Q: What is the target, and where does the binder sit?

A: The target is ATP synthase subunit delta, possibly a single domain of it, from unclassified Gammaproteobacteria. The site is mostly helical, with hydrophobic residues flanked by charged ones. All structures and binding outcomes here are computed predictions, not measurements.

Q: Here is the target sequence: MAQATAARPYAKAAFSIAQKTNQLREWARFLETARDLIQIRSVQEAIKNPMIPKVQKLDLLIDLLGEMSEPQKNFLMLLALYRRLFLFSDIAPIFDAYYREAKQIAAVLAVSAYPLSVEQEAQLKNALQRKLDKKIELSLRVDASILGGVILTVGDRVLDGSLKRRLMELHQQLRGK

And this is the 79-residue starting minibinder: MRRRRSRYFRRFLRLLRRKGANRAFVELLVSVFPVLVRRVEKNGDSEESMKRVFRIVKRVLSKYGGIFREFFRPRRRRR

The predicted pose of the binder on its target:
Amino acid sequence: MAQATAARPYAKAAFSIAQKTNQLREWARFLETARDLIQIRSVQEAIKNPMIPKVQKLDLLIDLLGEMSEPQKNFLMLLALYRRLFLFSDIAPIFDAYYREAKQIAAVLAVSAYPLSVEQEAQLKNALQRKLDKKIELSLRVDASILGGVILTVGDRVLDGSLKRRLMELHQQLRGK
Amino acid sequence: MRRRRSRYFRRFLRLLRRKGANRAFVELLVSVFPVLVRRVEKNGDSEESMKRVFRIVKRVLSKYGGIFREFFRPRRRRR
Repeated sequence: MAQATAARPYAKAAFSIAQKTNQLREWARFLETARDLIQIRSVQEAIKNPMIPKVQKLDLLIDLLGEMSEPQKNFLMLLALYRRLFLFSDIAPIFDAYYREAKQIAAVLAVSAYPLSVEQEAQLKNALQRKLDKKIELSLRVDASILGGVILTVGDRVLDGSLKRRLMELHQQLRGK
Repeated sequence: MRRRRSRYFRRFLRLLRRKGANRAFVELLVSVFPVLVRRVEKNGDSEESMKRVFRIVKRVLSKYGGIFREFFRPRRRRR
């Protein structure tokens, strides 16, 4: 929570630049990749190593990230200068929230017992779009411990569609026979 | 799961063995490789994109292999 507070000005600045230059998608990918890199333990150890000069740590990250715009490179250099590279872990999700709000997009996580077919995924996405009156960014995960159905998370709300409870209730009824 | 990812990963491991990178550097590159692959797959280009990933890996091996030997030594005291 304290890191998220410190990260918000950076995320807002990045969003402002991305919006002004009409590069929201490109910035979202840059921040996501940077977050993923600095969450890797061996990368963290390289960044934290005081024996590695700051310029070489920065050059390593630049090379790993590949192509980036001059504003993106400047943003990375600014975070490196103030020793705030680890804030990418919080900057990226805050940027994504601004991005989804601007696009009228709802992020939905669907957890199911088995992989959904392409048809089922499309049906779920369409139903969510009608219910939420927004474009849907659907993320799928499989968790075999739920025996069926789908658990939906929209923002911080959970809609419990798990079939596990229903099957257990039906199973109890049938066992009485 | 894509069979192409498995082929590229095996090719990547062969590259690491031929270059003789130290253990800490190998661990970093193995950990980073999936992130690089995921980034290029989001662009929807497979063959050309993977050439870019290997270009990054080769550049990083060339530029930073010495740095990792000099500054990033493995810790002893593992059981």

How do they meet?

A: Mainly through the binder's second and third helices. Helix 2 lies along target T33, D36, L37 and I40, while helix 3 covers target I52, Q56, L60 and D63.

Q: The first trial is F71Y, in helix 3. What happens?

A: It ranks about the same, so the starting design remains the current lead. Both rings rest on target M51 and I52, with a backbone hydrogen bond to N49. Tyrosine also reaches target P53, while binder F72 loses touch with target N49. The hydroxyl seems tolerated but unnecessary.

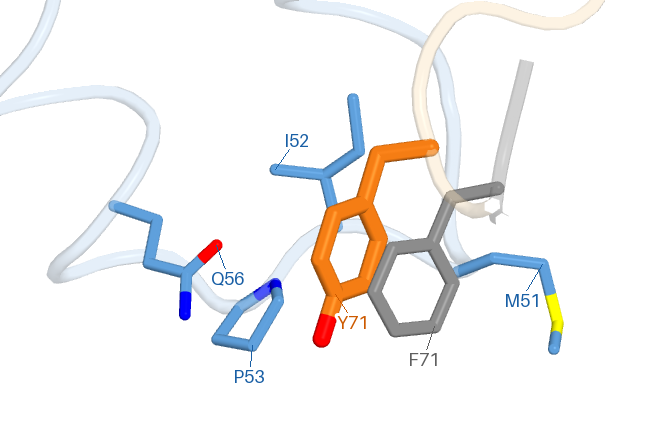
F71Y beside target M51, I52, P53 and Q56, with the old side chain gray, the new one orange and target residues blue. Only one of the repeated predictions is pictured each time, with dashes for its possible hydrogen bonds; a bond that most other predictions lack is treated as absent in the text.

Q: What about R38S+K63P?

A: Predicted binding is far weaker, and the pair is dropped. Binder R38 in helix 2 and K63 in helix 3 form salt bridges with target D36 and D63, respectively; the variant cannot be placed reliably at all. Lost charge pairing and helix disruption by proline are both plausible causes, which this trial cannot separate.

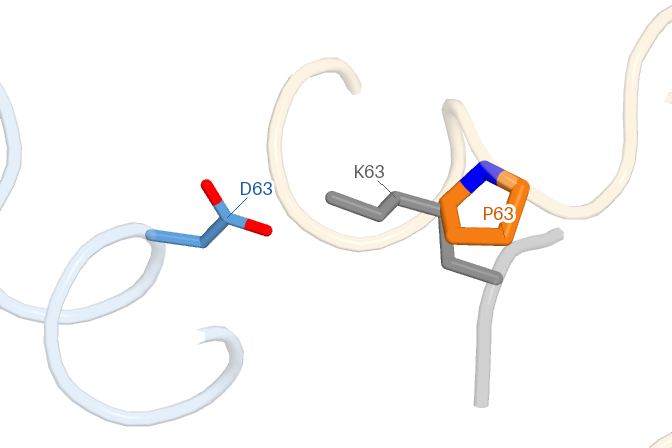
K63P beside target D63.

Q: How does N43W, in helix 2, fare?

A: It ranks higher and becomes the current lead. Asparagine offers a hydrogen bond to target R29. Tryptophan instead spreads over target R25, A28, R29 and E32, with a backbone hydrogen bond to R25. Its broad ring probably suits the alanine and the carbon stems of those charged side chains. Elsewhere, binder I56 gains contact with target L64, and binder R39 loses a hydrogen bond to the backbone of target E67.

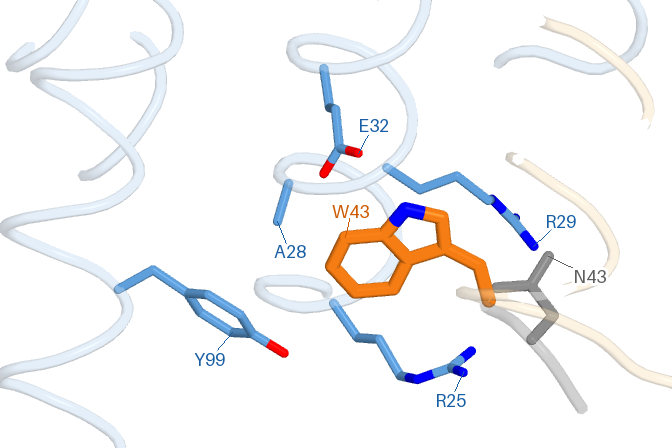
N43W near target R25, A28, R29 and E32, with the old binder laid onto the new pose.

Q: And K42N+F72A on that background?

A: This is expected to be a weaker binder, so it is set aside. Binder K42 in helix 2 forms a salt bridge with target E32, whereas asparagine only grazes target R29. Neighboring binder W43 also loses much of its hold. Binder loop position 72 has no stable contact before or after, which points to K42N as the likelier cause without proving it.

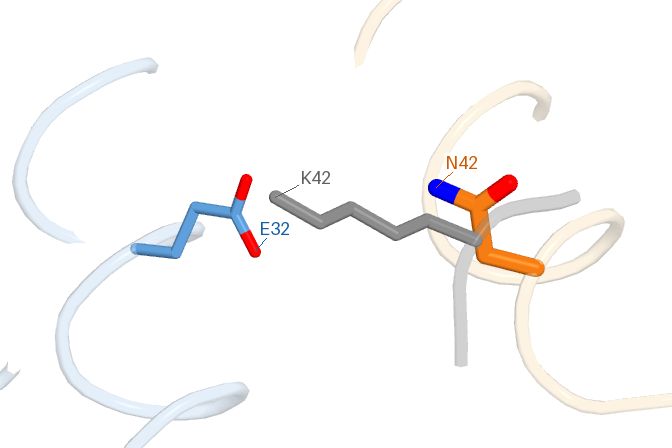
K42N beside target E32.

Q: What does R39S do in helix 2?

A: Predicted binding is essentially unchanged, and R39 stays. Arginine lies against target R29 and T33 and hydrogen bonds to the backbone of L65. Serine gives up that reach but touches and hydrogen bonds to target T33, which may compensate.

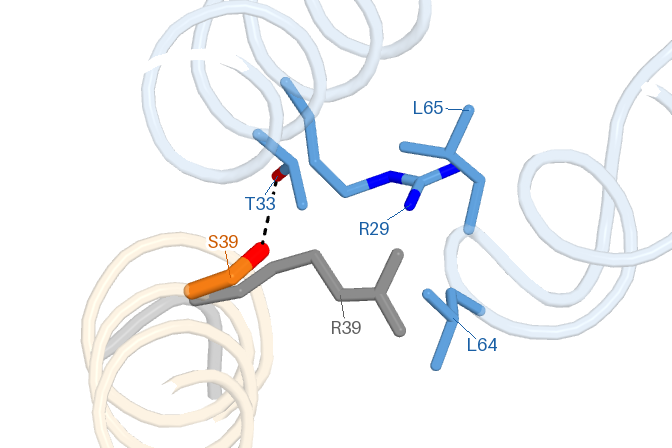
R39S among target R29, T33, L64 and L65.

Q: How about Y64I+I67Y, both in helix 3?

A: The pair ranks far lower and is discarded. Binder Y64 nestles against target D59, L60 and D63, hydrogen bonding to D63 and to the backbone of the other two. Isoleucine, with no polar group, retains only the L60 contact. Binder Y67 extends from target Q56 to M51, I52 and P53, but binder F68 comes off target L60. The new contacts apparently cannot repay the losses around L60, though either mutation could contribute.

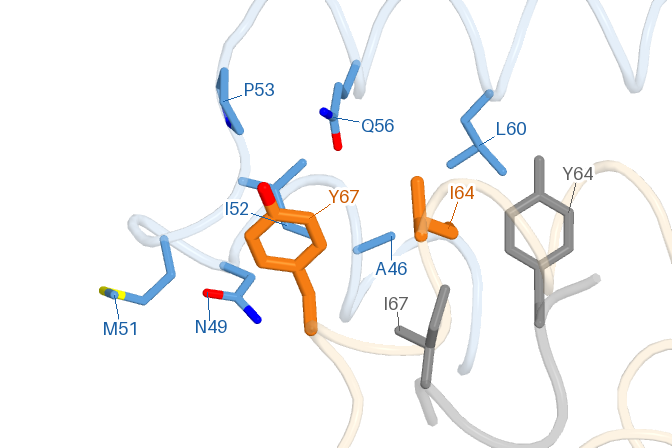
Y64I+I67Y near target M51, I52, P53, Q56 and L60, with the old binder laid onto the new pose.

Q: What comes of V32S+Y64W?

A: By the model, it is far less likely to bind, so the current lead stands. Binder V32 in helix 2 sits against target L37 and L64, a hydrophobic patch that serine merely brushes. Binder W64 contacts target Q56, D59 and L60 and keeps a hydrogen bond to D63, but lacks tyrosine's backbone hydrogen bonds. Poorer hydrophobic packing, a bulkier ring or both may be responsible.

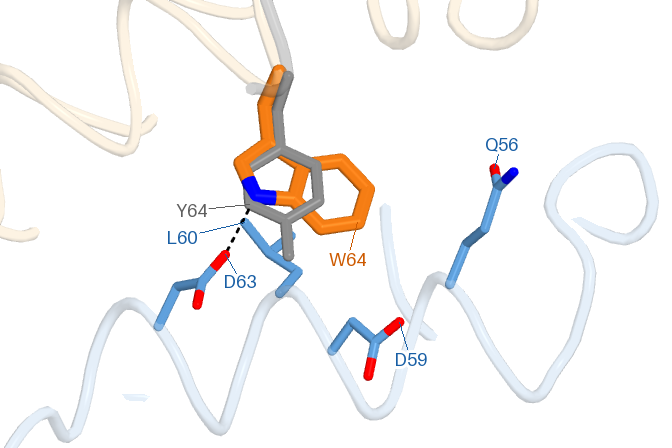
Y64W beside target Q56, D59, L60 and D63.

Q: What about K63H alone?

A: Predicted binding is much weaker, and lysine stays. Lysine pairs with target D63, while the histidine variant has no dependable placement. Histidine is shorter and mostly neutral, so this single mutation suggests that a long, positive side chain matters here, consistent with the earlier pair containing K63P.

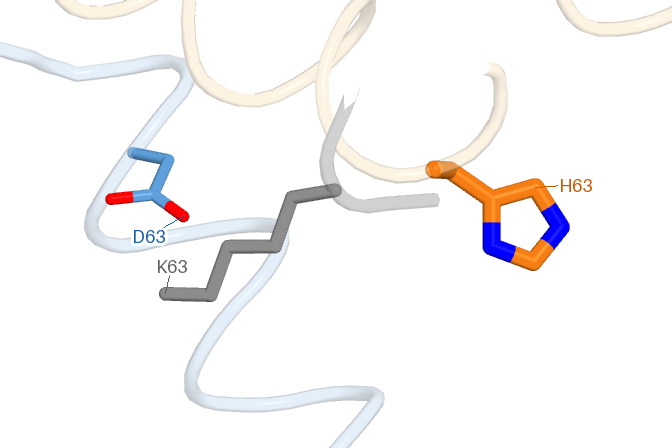
K63H beside target D63, with the variant laid onto the earlier design's pose.

Q: And I56Y, also in helix 3?

A: It ranks far lower and is not kept. Isoleucine fits against target L64 and G66, but with tyrosine the binder's position becomes uncertain. There may be too little room for a large ring so near the target's backbone, although no reliable new contacts exist to confirm that.

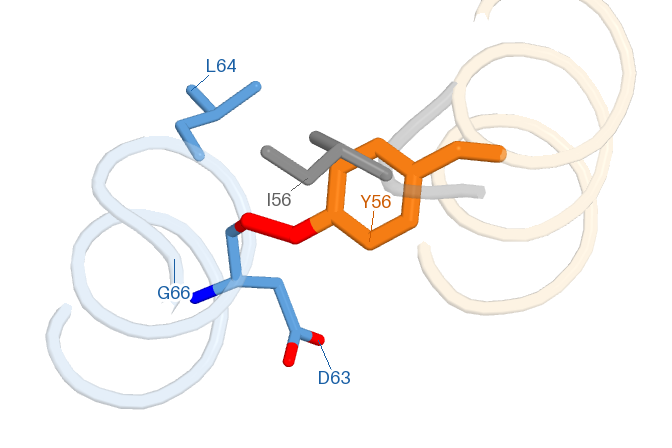
I56Y near target D63, L64 and G66.

Q: How does R39Y compare?

A: It is expected to bind more weakly, so arginine remains. Tyrosine trades the hydrogen bond to target L65's backbone for hydrogen bonds and packing with E32 and D36, while still touching T33. Meanwhile binder V35 and K42 lose their packing on target D36 and E32. Since serine is tolerated here, the ring's intrusion on its neighbors seems a better explanation than the missing arginine.

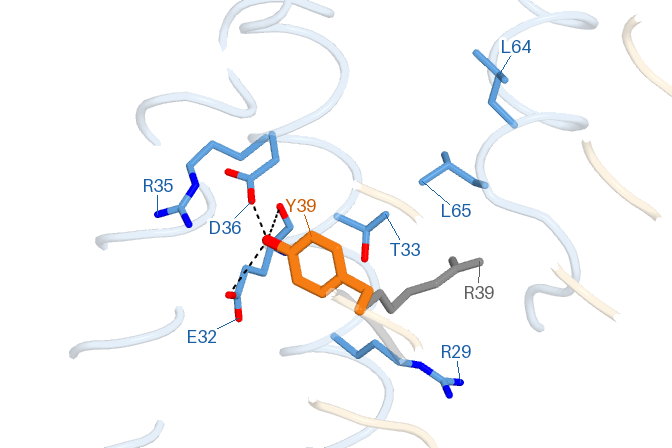
R39Y among target R29, E32, T33, D36 and L65.

Q: What happens with F72Y?

A: The ranking hardly moves, and the current lead is retained. In that design, binder F72 has no consistent partner. Tyrosine finds target I52, but this contact from a loop appears to add little.

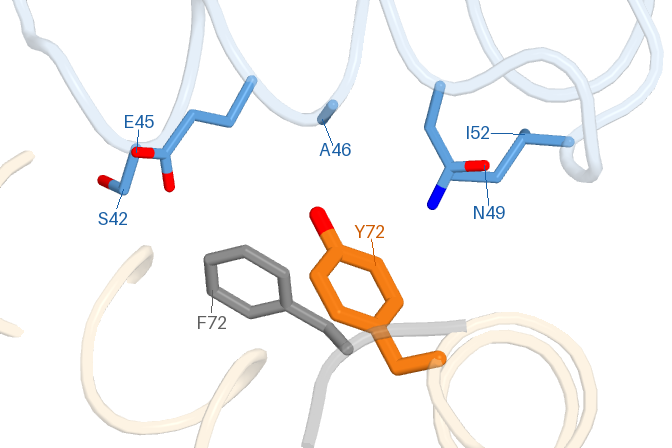
F72Y near target E45, A46, N49 and I52.

Q: And R59E+F72A?

A: The model finds it about as likely to bind, so neither mutation is adopted. Binder R59 in helix 3 forms a salt bridge with target D63, and glutamate puts a like charge there instead. Position 72 again has no lasting contact, while binder F71 shifts from target M51 and P53 to A46. The contacts do not explain why the charge reversal costs so little.

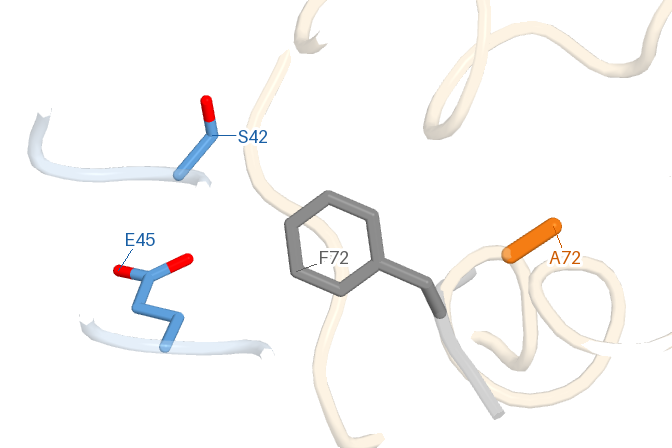
F72A near target S42 and E45.

Q: What does R39T+Y64K give?

A: Weaker predicted binding, and the pair is left behind. Threonine still touches target R29 and T33, hydrogen bonding to T33 rather than L65. Lysine holds none of tyrosine's contacts with target D59, L60 and D63, and binder R52 now approaches the like-charged target R29. Given the tolerance for R39S, losing the ring at binder position 64 is the likelier cause, though it is not isolated.

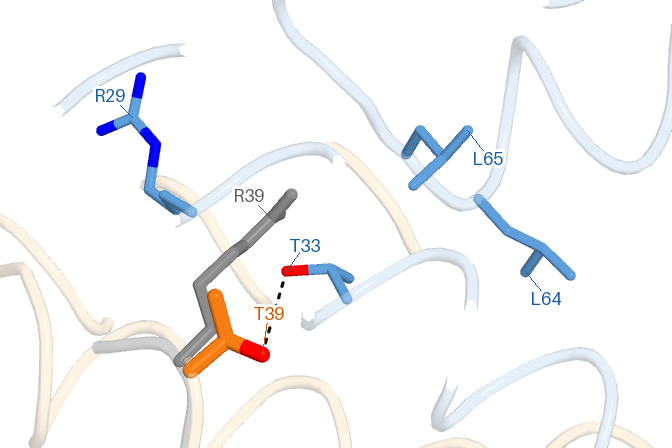
R39T among target R29, T33, L64 and L65.

Q: What about L28F+Y64H?

A: This is expected to be a stronger binder and becomes the current lead. In helix 2, binder L28 touches only target S42, whereas phenylalanine also reaches V43, L60 and L64. Histidine loses tyrosine's backbone hydrogen bonds but preserves packing on target D59, L60 and D63 and the hydrogen bond to D63. Binder S31 gains a hydrogen bond to target S42, and binder I67 reaches target L60. Fuller hydrophobic coverage plausibly helps, but the credit belongs to the pair.

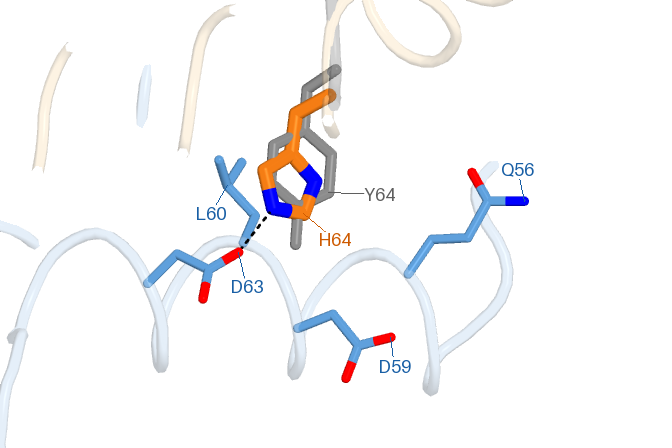
Y64H beside target Q56, D59, L60 and D63.

Q: From there, how does W43R+H64Y do?

A: It ranks about level, so W43 and H64 stay. Arginine exchanges tryptophan's broad packing for a salt bridge with target E67, and tyrosine restores hydrogen bonds to the backbone of target D59 and L60. Binder R39 gains a hydrogen bond to target E67's backbone, while binder K42, V60 and I67 each lose some packing. The changes may offset each other, or each may matter little.

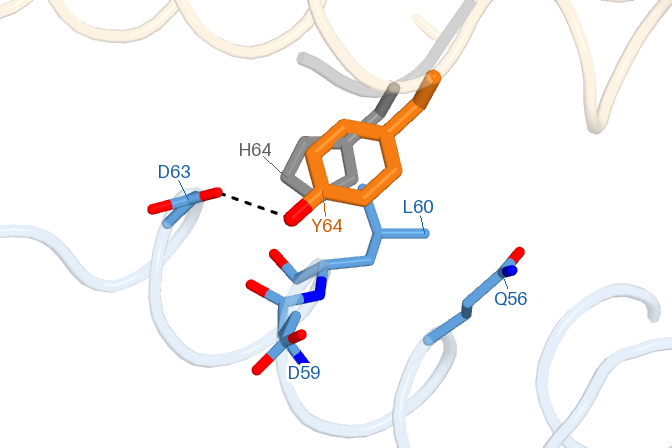
H64Y beside target Q56, D59, L60 and D63.

Q: Which design is best overall?

A: The one carrying L28F+N43W+Y64H, which ranks far higher than the start and has a confidently predicted interface. Its sequence is: MRRRRSRYFRRFLRLLRRKGANRAFVEFLVSVFPVLVRRVEKWGDSEESMKRVFRIVKRVLSKHGGIFREFFRPRRRRR

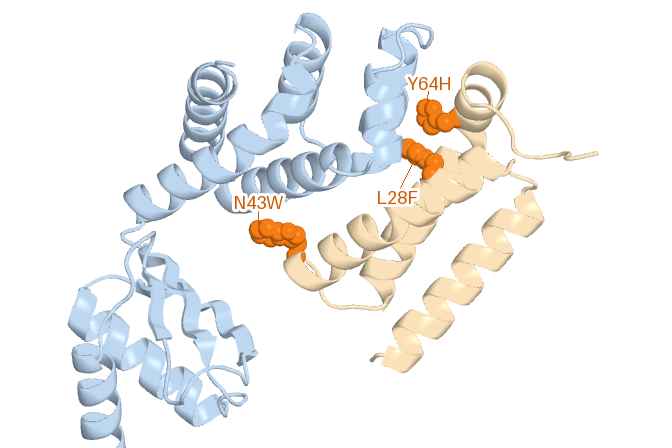
The whole final complex, with the target pale blue, the binder pale orange and the side chains changed by L28F+N43W+Y64H as orange spheres.

Q: What does this target want from a binder?

A: The predictions favor a hydrophobic center edged with positive charges. On binder helix 2, that means F28 and V32 over target V43, L37, L60 and L64, tryptophan at 43 against target R25, A28 and R29, and R38 and K42 facing target D36 and E32. On helix 3, they favor isoleucine at 56, lysine at 63 paired with target D63, and histidine or tyrosine at 64, which can both pack and hydrogen bond. The evidence is most direct for binder positions 43, 56 and 63, as the others change only in pairs.

Binder positions 59, 71 and 72 tolerate the substitutions tried, and 39 accepts serine. The predictions argue against tyrosine at 39 or 56 and against replacing K63. Less certainly, they disfavor serine at 32, removing the charge at 38 or 42, and isoleucine, lysine or tryptophan at 64.